Side-chain substitutions in a minibinder against an ArsR family regulator

The starting design was a 68-residue minibinder that sat with its first strand along a strand of the target and its helix against a neighboring surface. The target was an ArsR family transcriptional regulator from Actinomycetes, and the sequence used may represent one domain of it. Every structure and every effect on binding described here came from computational prediction, and none was measured.

Target sequence: MTDTEDRVAALEAAVEQLRSAVASDRGPREASPGDTPANTPDVSDGDGPPEREGDDDRFWMLQGLRDRHPEGAVGFSGHLRLPAGEARWQWGRLTDDLLADDWTRGATALAALGHPVRLAILQHVLTGTTTTAALAESDGLGTTGQLHHHLRALVAAGWLASAGRGRYSVPPHRIVPLLVVVSATLTA

Starting binder sequence: HEKRNLVVEFNQFQDDYTVEASDDGGNDLRAYYNPKTRLFRVEQAGRVMYVTEDEVLELVHEMWVAAQ

In silico complex, binder last:
């Protein structure tokens, strides 16, 4: 018996167990973080000039990278509140390791984004137009055959996934990266 | 108001990689990457399983779709 066969069997069991747990009916429960706005101003009693607002907050991402990784690192993060839920991502790599990596592994994913209709599809899906039927009613997405071609290309590149019943979603692990890539190209 | 509040969280720096997903109905997934084996250790309902990254991401995607 091979390690591969054992791993496949364990995977199938884990996937089925999680699918069953996700499909269960469950009551609502508030996700109530116990955090408070511990923003107690210590001395607003008219002593000295007011402190400048937000200097540390404006540059916290770069400061954190510099403090923790003085040798150089690249990172991004995102916190999104979407109708389906919240998506949070923090990603980082040491600069030397990123520069030494094989960038050609990203070529298919990047190439898939290099089409205006595909970017429009992704924007529609992220903003709530998720079915093939609804996308086909949108202006500027081409013929029905062209739309299906673009959807297949985005699925093959991992930017979309089928969500059943003719619906598509951006996989949650791809949402923040997609916004980062799009943002980087829009800032001259 | 029947929609679940699902939170998915991806933390990745170099080989330090965790994936978490939870809703307010008691469903919880925690996945921790082991760079030596290249598998995630997934904790759910007191059970532990070892799966690939693609398998973790598929499970999280299924939770994501189901919460809508």
């Amino acid at each position: 018996m091979t390690d591969t066969e054992d791993r496949v069997a364990a995977l199938e069991a884990a996937v089925e167990q999680l699918r069953s747990a996700v499909a269960s009916d469950r009551g609502p429960r508030e996700a109530s973080p116990g955090d408070t706005p511990a923003n107690t101003p210590d001395v607003s009693d008219g002593d000295g000039p007011p402190e400048r607002e937000g200097d540390d907050d404006r540059f916290w991402m770069l400061q954190g990278l510099r403090d923790r990784h003085p040798e150089g690192a690249v990172g991004f993060s995102g916190h999104l509140r979407l109708p389906a839920g919240e998506a949070r991502w923090q990603w980082g790599r040491l600069t030397d390791d990123l520069l030494a990596d094989d960038w050609t592994r990203g070529a298919t994913a990047l190439a898939a984004l290099g089409h205006p209709v595909r970017l429009a599809i992704l924007q529609h899906v992220l903003t709530g137009t998720t079915t093939t039927a609804a996308l086909a009613e949108s202006d500027g997405l081409g013929t029905t055959g062209q739309l299906h071609h673009h959807l297949r290309a985005l699925v093959a590149a991992g930017w979309l996934a089928s969500a059943g019943r003719g619906r598509y979603s951006v996989p949650p692990h791809r949402i923040v990266p997609l916004l980062v890539v799009v943002s980087a190209t829009l800032t001259a | 108001h029947e929609k679940r509040n699902l939170v998915v969280e991806f933390n990745q720096f170099q080989d330090d990689y965790t994936v978490e997903a939870s809703d307010d109905g008691g469903n919880d997934l925690r996945a921790y990457y082991n760079p030596k084996t290249r598998l995630f250790r997934v904790e759910q309902a007191g059970r532990v399983m070892y799966v690939t990254e693609d398998e973790v991401l598929e499970l999280v995607h299924e939770m994501w779709v189901a919460a809508q």

Backbone hydrogen bonds paired binder residues Leu6 through Gln14 with target residues Glu86, Arg88, Gln90 and Gly92. Along this seam, the binder's Glu9 lay against target Arg88, and its Phe10 met target Trp89, Pro172 and His173. From the binder's helix, Leu57 touched target His173, His61 hydrogen-bonded to target Ser169, and Trp64 spanned a target patch that included Ala84, Pro172 and Ile175. Each variant was compared with the working design, meaning the best design up to that point.

The first variant, D28E, left predicted binding about the same. Neither aspartate nor the longer glutamate made lasting contact with the target from this site on the binder's third strand. The pose shifted, but the starting sequence remained the working design.

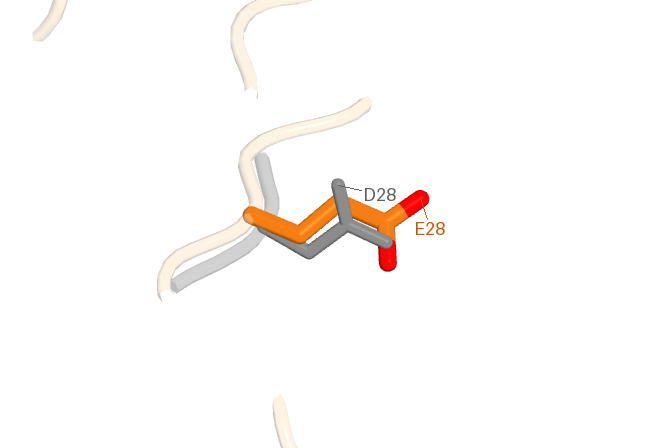
D28E is shown with the old binder overlaid on the new pose, the old side chain gray and the new one orange; target residues, blue in these close-ups, are too distant to appear here. Here and below, any dashes link polar atoms that lie close in one sampled model; the text counts only contacts that most of the models share.

R4L also made no appreciable difference in silico. In a binder loop, Arg4 had only grazed target Val22 and Arg26, and leucine found no regular partner. The arginine probably had little to lose, and the substitution was not kept.

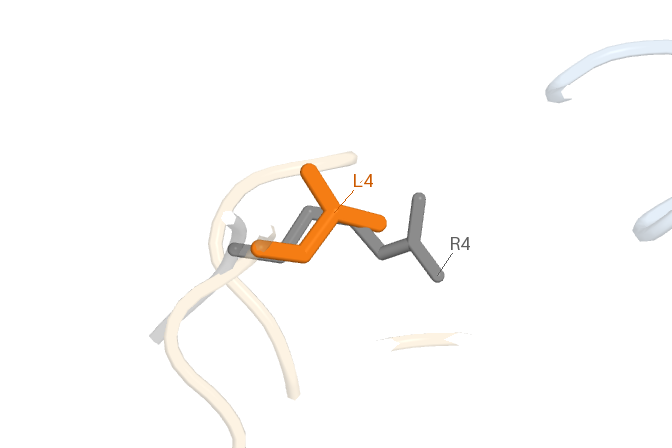
R4L is shown with the old binder overlaid on the new pose and no target residue near enough to draw.

A variant combining E20Y and L39V was predicted to bind more tightly. On the binder's second strand, neither Glu20 nor Tyr20 held a contact with the target, while on its fourth, Val39 gave up the faint touch that leucine had made with target Arg7. The pose adjusted, and binder Asn11 came to rest against target Gln90 and hydrogen-bond to it. The benefit may therefore have been indirect, and it cannot be assigned to either substitution alone. Both entered the working design.

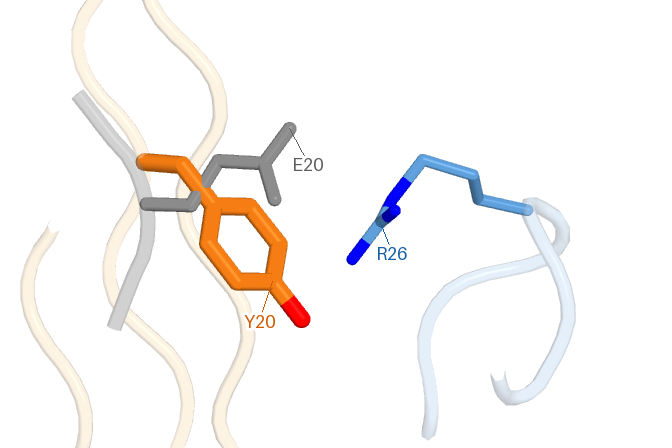
E20Y is shown with target Arg26.

With E9D, predicted binding was far weaker. Binder Glu9, on the pairing strand, lay against target Arg88 and formed a salt bridge with it, and aspartate preserved both interactions. The losses came elsewhere: binder Val8 left target Ala87, and binder Phe13 left target Arg93 and Leu94. Aspartate is one methylene shorter and generally less suited to a β-strand, so it may have reached the arginine at the expense of the strand's fit. Glu9 stayed.

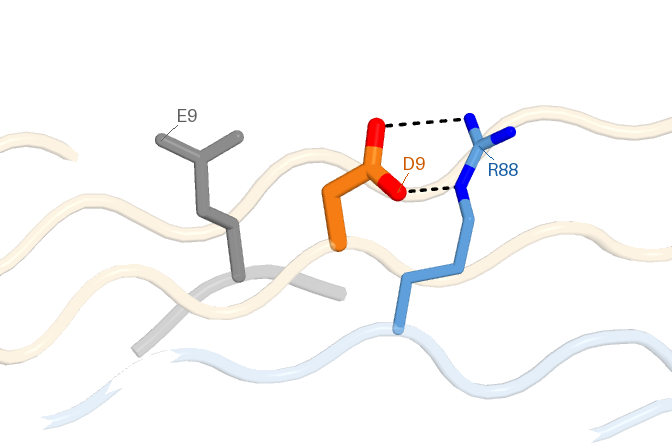
E9D is shown with target Arg88.

L6M performed on a par with the working design in silico and was set aside. At the start of the binder's first strand, leucine and methionine made the same backbone hydrogen bond to target Glu86. Binder Val8 picked up a contact with target Pro172, without evident benefit.

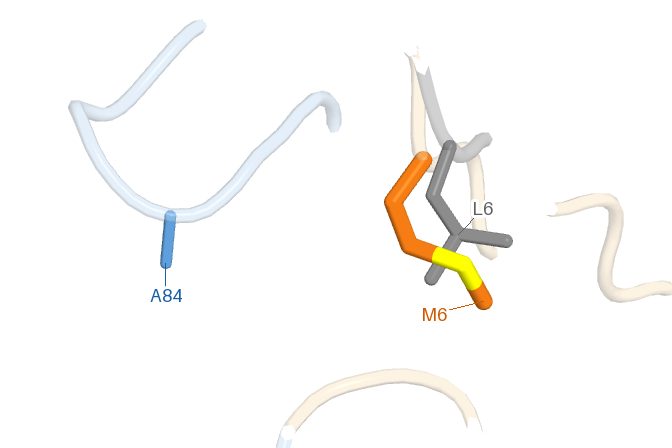
L6M is shown with target Ala84.

At the same position, L6I was predicted to strengthen binding. The backbone bond to target Glu86 persisted, while binder Lys3 gained a hydrogen bond to the backbone of target Pro83 and binder Arg4 gained a salt bridge with target Asp25. Binder Val8 again reached target Pro172, though that had not been enough with methionine. Isoleucine branches at its β-carbon and favors strands, so it plausibly steadied this end of the pairing. It was carried forward.

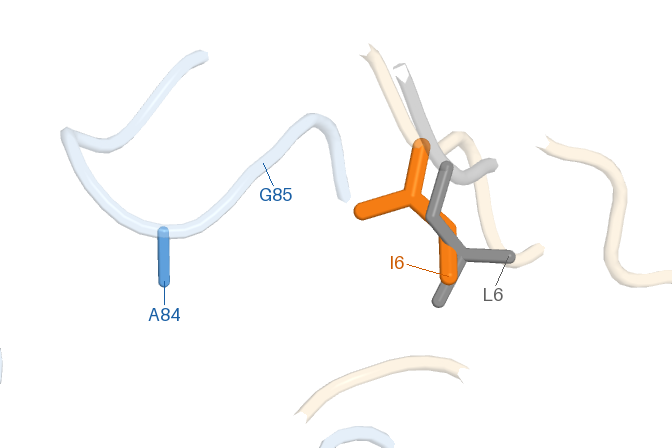
L6I is shown with target Ala84 and Gly85.

L57H, in the binder's helix, outperformed the working design in silico and was adopted. Leucine had simply rested against target His173, whereas histidine kept that contact and added a hydrogen bond. A polar side chain may be a better neighbor for the target's imidazole ring than a hydrocarbon. The pose also moved and several other contacts changed, so the hydrogen bond itself was not necessarily the cause.

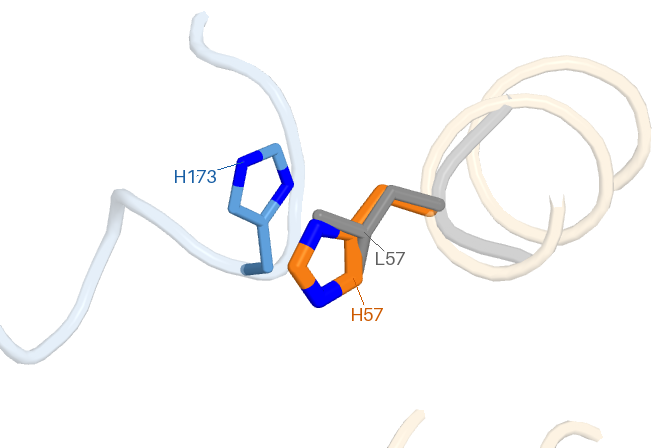
L57H is shown with target His173, with the old binder overlaid on the new pose.

The E9L variant was predicted to bind more weakly. Leucine still lay against target Arg88 but could not form the salt bridge, and binder Phe13 lost touch with target Leu94. New contacts from binder Val7 to target Leu18 and Val22 did not compensate. Together with the aspartate result, this suggested that position 9 benefited from both the charge and the length of glutamate, which was retained.

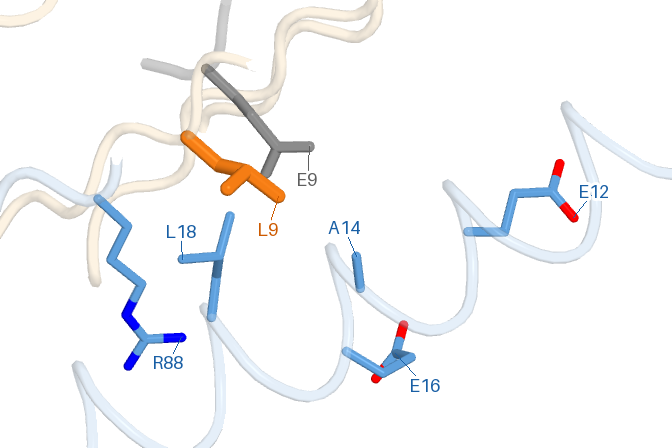
E9L is shown with target Arg88, Glu12, Ala14, Glu16 and Leu18.

Predicted binding held level with V65I. Near the end of the binder's helix, valine and isoleucine both touched target Ala163, and the extra carbon found no additional partner. The working design kept Val65.

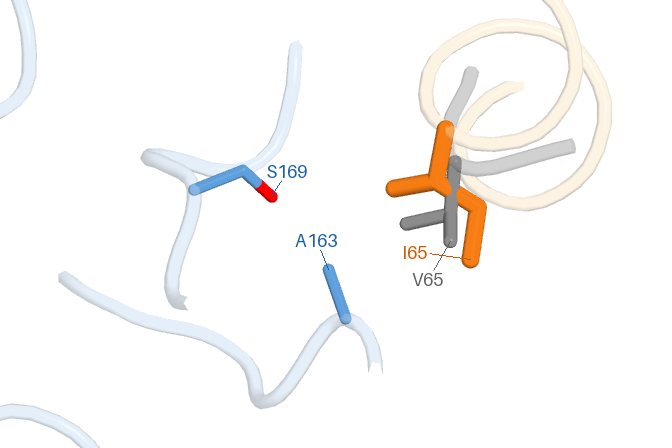
V65I is shown with target Ala163 and Ser169.

Q14E had little net effect on predicted binding. In the loop after the binder's first strand, Gln14 hydrogen-bonded to target Arg93 and Asp97. Glutamate kept the bonds to the backbone of target Gly92 and Leu94 and formed a salt bridge with Arg93, but it also put a negative charge close to Asp97. Attraction and repulsion may have roughly cancelled, and glutamine remained.

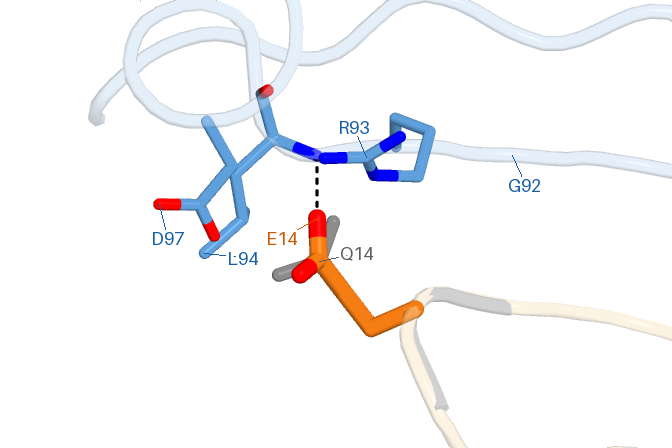
Q14E is shown with target Gly92, Arg93, Leu94 and Asp97, with the old binder overlaid on the new pose.

With H61L, predicted binding was stronger. On the binder's helix, histidine had sat against target Ala161 and Pro172 and hydrogen-bonded to target Ser169. Leucine kept the two nonpolar contacts, and binder Trp64 took over as the partner of Ser169. Binder Asn11 also regained its contacts with target Gln90. A likely reading is that leucine better matched the alanine and proline surface while the serine stayed satisfied. Leu61 joined the working design.

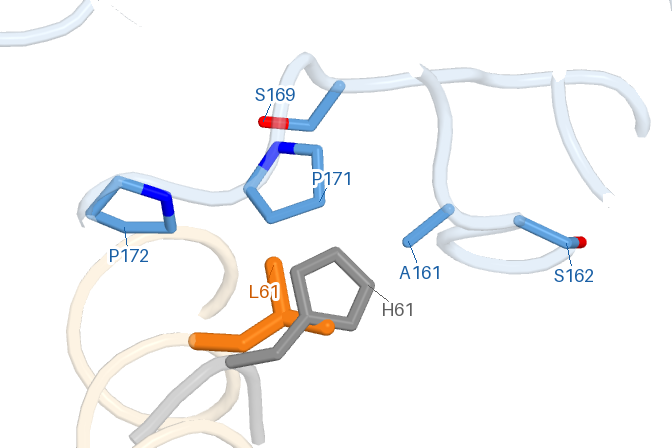
H61L is shown with target Ala161, Ser162, Ser169, Pro171 and Pro172.

I6K underperformed by a wide margin in silico and was dropped. Lysine maintained the backbone bond to target Glu86, but binder Lys3 lost its bond to target Pro83, and binder Asn11 and Phe13 lost their packing against target Gln90 and Leu94, respectively. A flexible, charged residue may have supported the strand less well than isoleucine, although the contacts do not fully explain so large a decline.

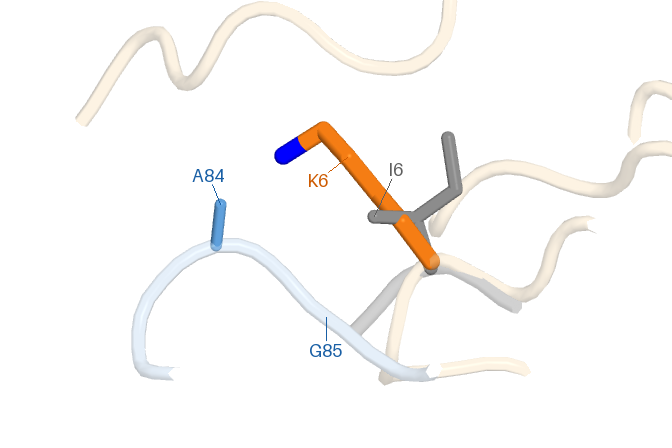
I6K is shown with target Ala84 and Gly85.

Made together, E9W and F10W were predicted to weaken binding. Binder Trp9 lay against target Arg88 without the salt bridge. Binder Trp10 kept the backbone bonds and the contacts with target Trp89 and His173, but lost the one that phenylalanine had made with target Pro172. The missing charge echoed E9L, yet either substitution could have contributed, and neither was kept.

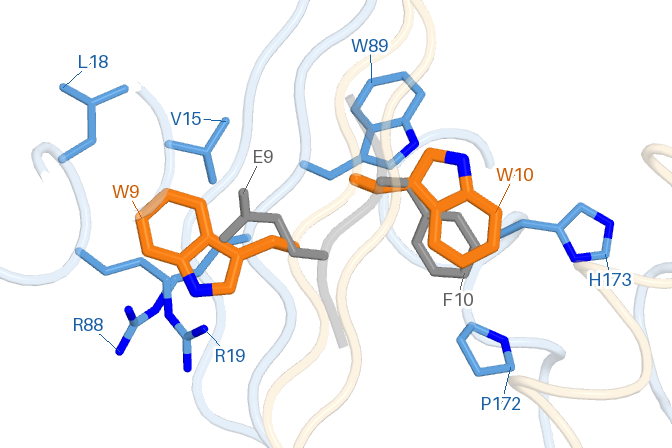
E9W and F10W are shown with target residues including Arg88, Trp89, Pro172 and His173.

Y32F was essentially neutral in silico. It removed a hydroxyl group from the binder's third strand, at a site where neither ring engaged the target consistently. Tyr32 was left in place.

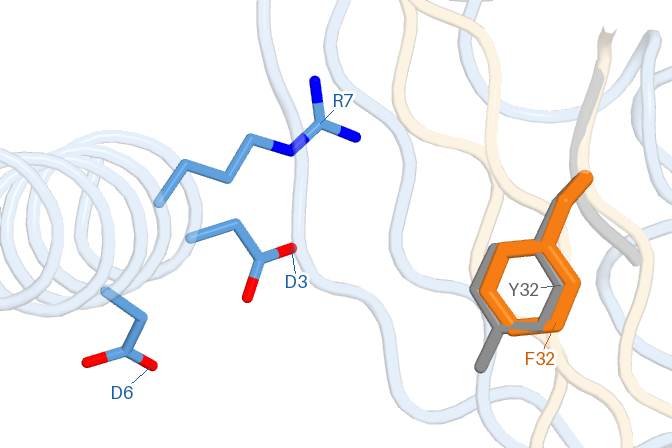
Y32F is shown with target Asp3, Asp6 and Arg7.

The H57D variant was predicted to bind about as tightly as the working design. Aspartate stayed against target His173 but lacked the hydrogen bond that histidine had made. This suggested that the earlier gain over leucine owed more to polarity, or to the accompanying change in pose, than to that particular bond. The binder kept His57.

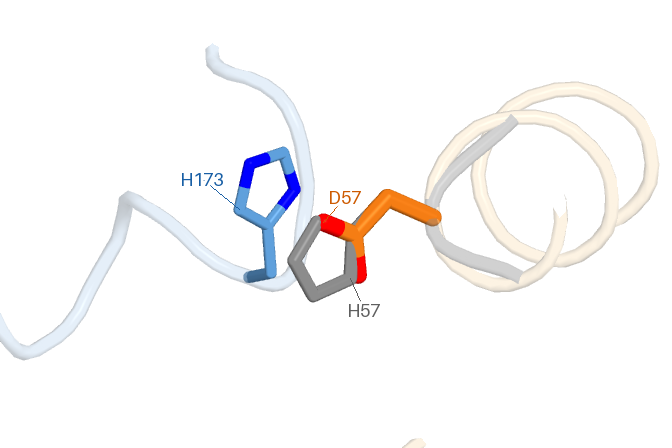
H57D is shown with target His173, with the old binder overlaid on the new pose.

F10Y brought no clear change in predicted binding and was not adopted. Tyrosine reproduced phenylalanine's backbone bonds to target Arg88 and Gln90 and its contacts with target Trp89, Pro172 and His173, so the site appeared to tolerate the added hydroxyl. Binder His57 lost its hydrogen bond to target His173, another sign that this bond was dispensable.

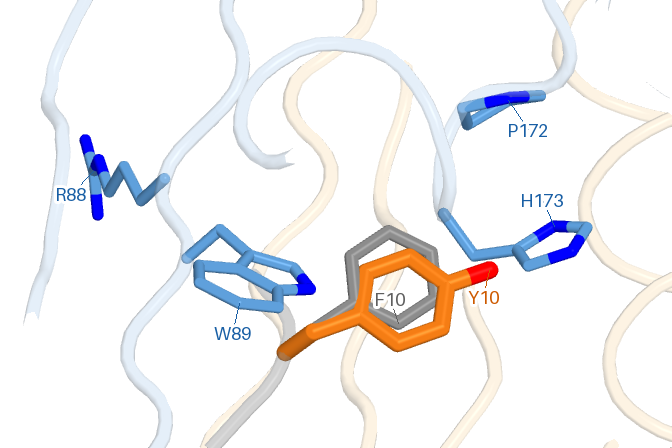
F10Y is shown with target Arg88, Trp89, Pro172 and His173.

The best design overall carried E20Y, L39V, L6I, L57H and H61L. Its predicted binding was far stronger than that of the starting design, and its interface was modelled with confidence.

Final binder sequence: HEKRNIVVEFNQFQDDYTVYASDDGGNDLRAYYNPKTRVFRVEQAGRVMYVTEDEVHELVLEMWVAAQ

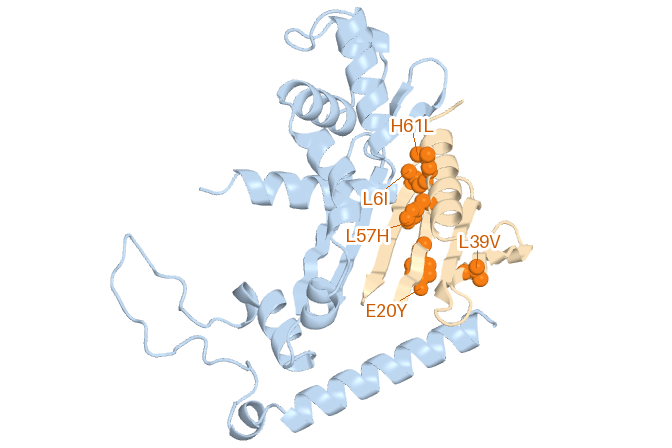
The final complex is shown with the target in pale blue, the binder in pale orange and the side chains that differ from the start as orange spheres.

For this target, the predictions favor a binder strand paired with the target backbone from Glu86 to Gly92. On that binder strand, they favor β-branched isoleucine at position 6, glutamate at 9 facing target Arg88, and phenylalanine or tyrosine at 10 against target Trp89, Pro172 and His173. Just beyond it, glutamine and glutamate serve about equally at binder position 14. Binder Tyr20 and Val39 are supported only as a pair, with no direct contact to explain them.

On the binder's helix, the predictions favor a polar residue at 57 beside target His173, leucine at 61 against target Ala161 and Pro172, and valine or isoleucine at 65. Binder Trp64 makes broad contact here too, though it was never varied. The changes to avoid all lie on the binder's pairing strand: lysine at 6, a shorter acid or a nonpolar residue at 9, and tryptophans at 9 and 10 together.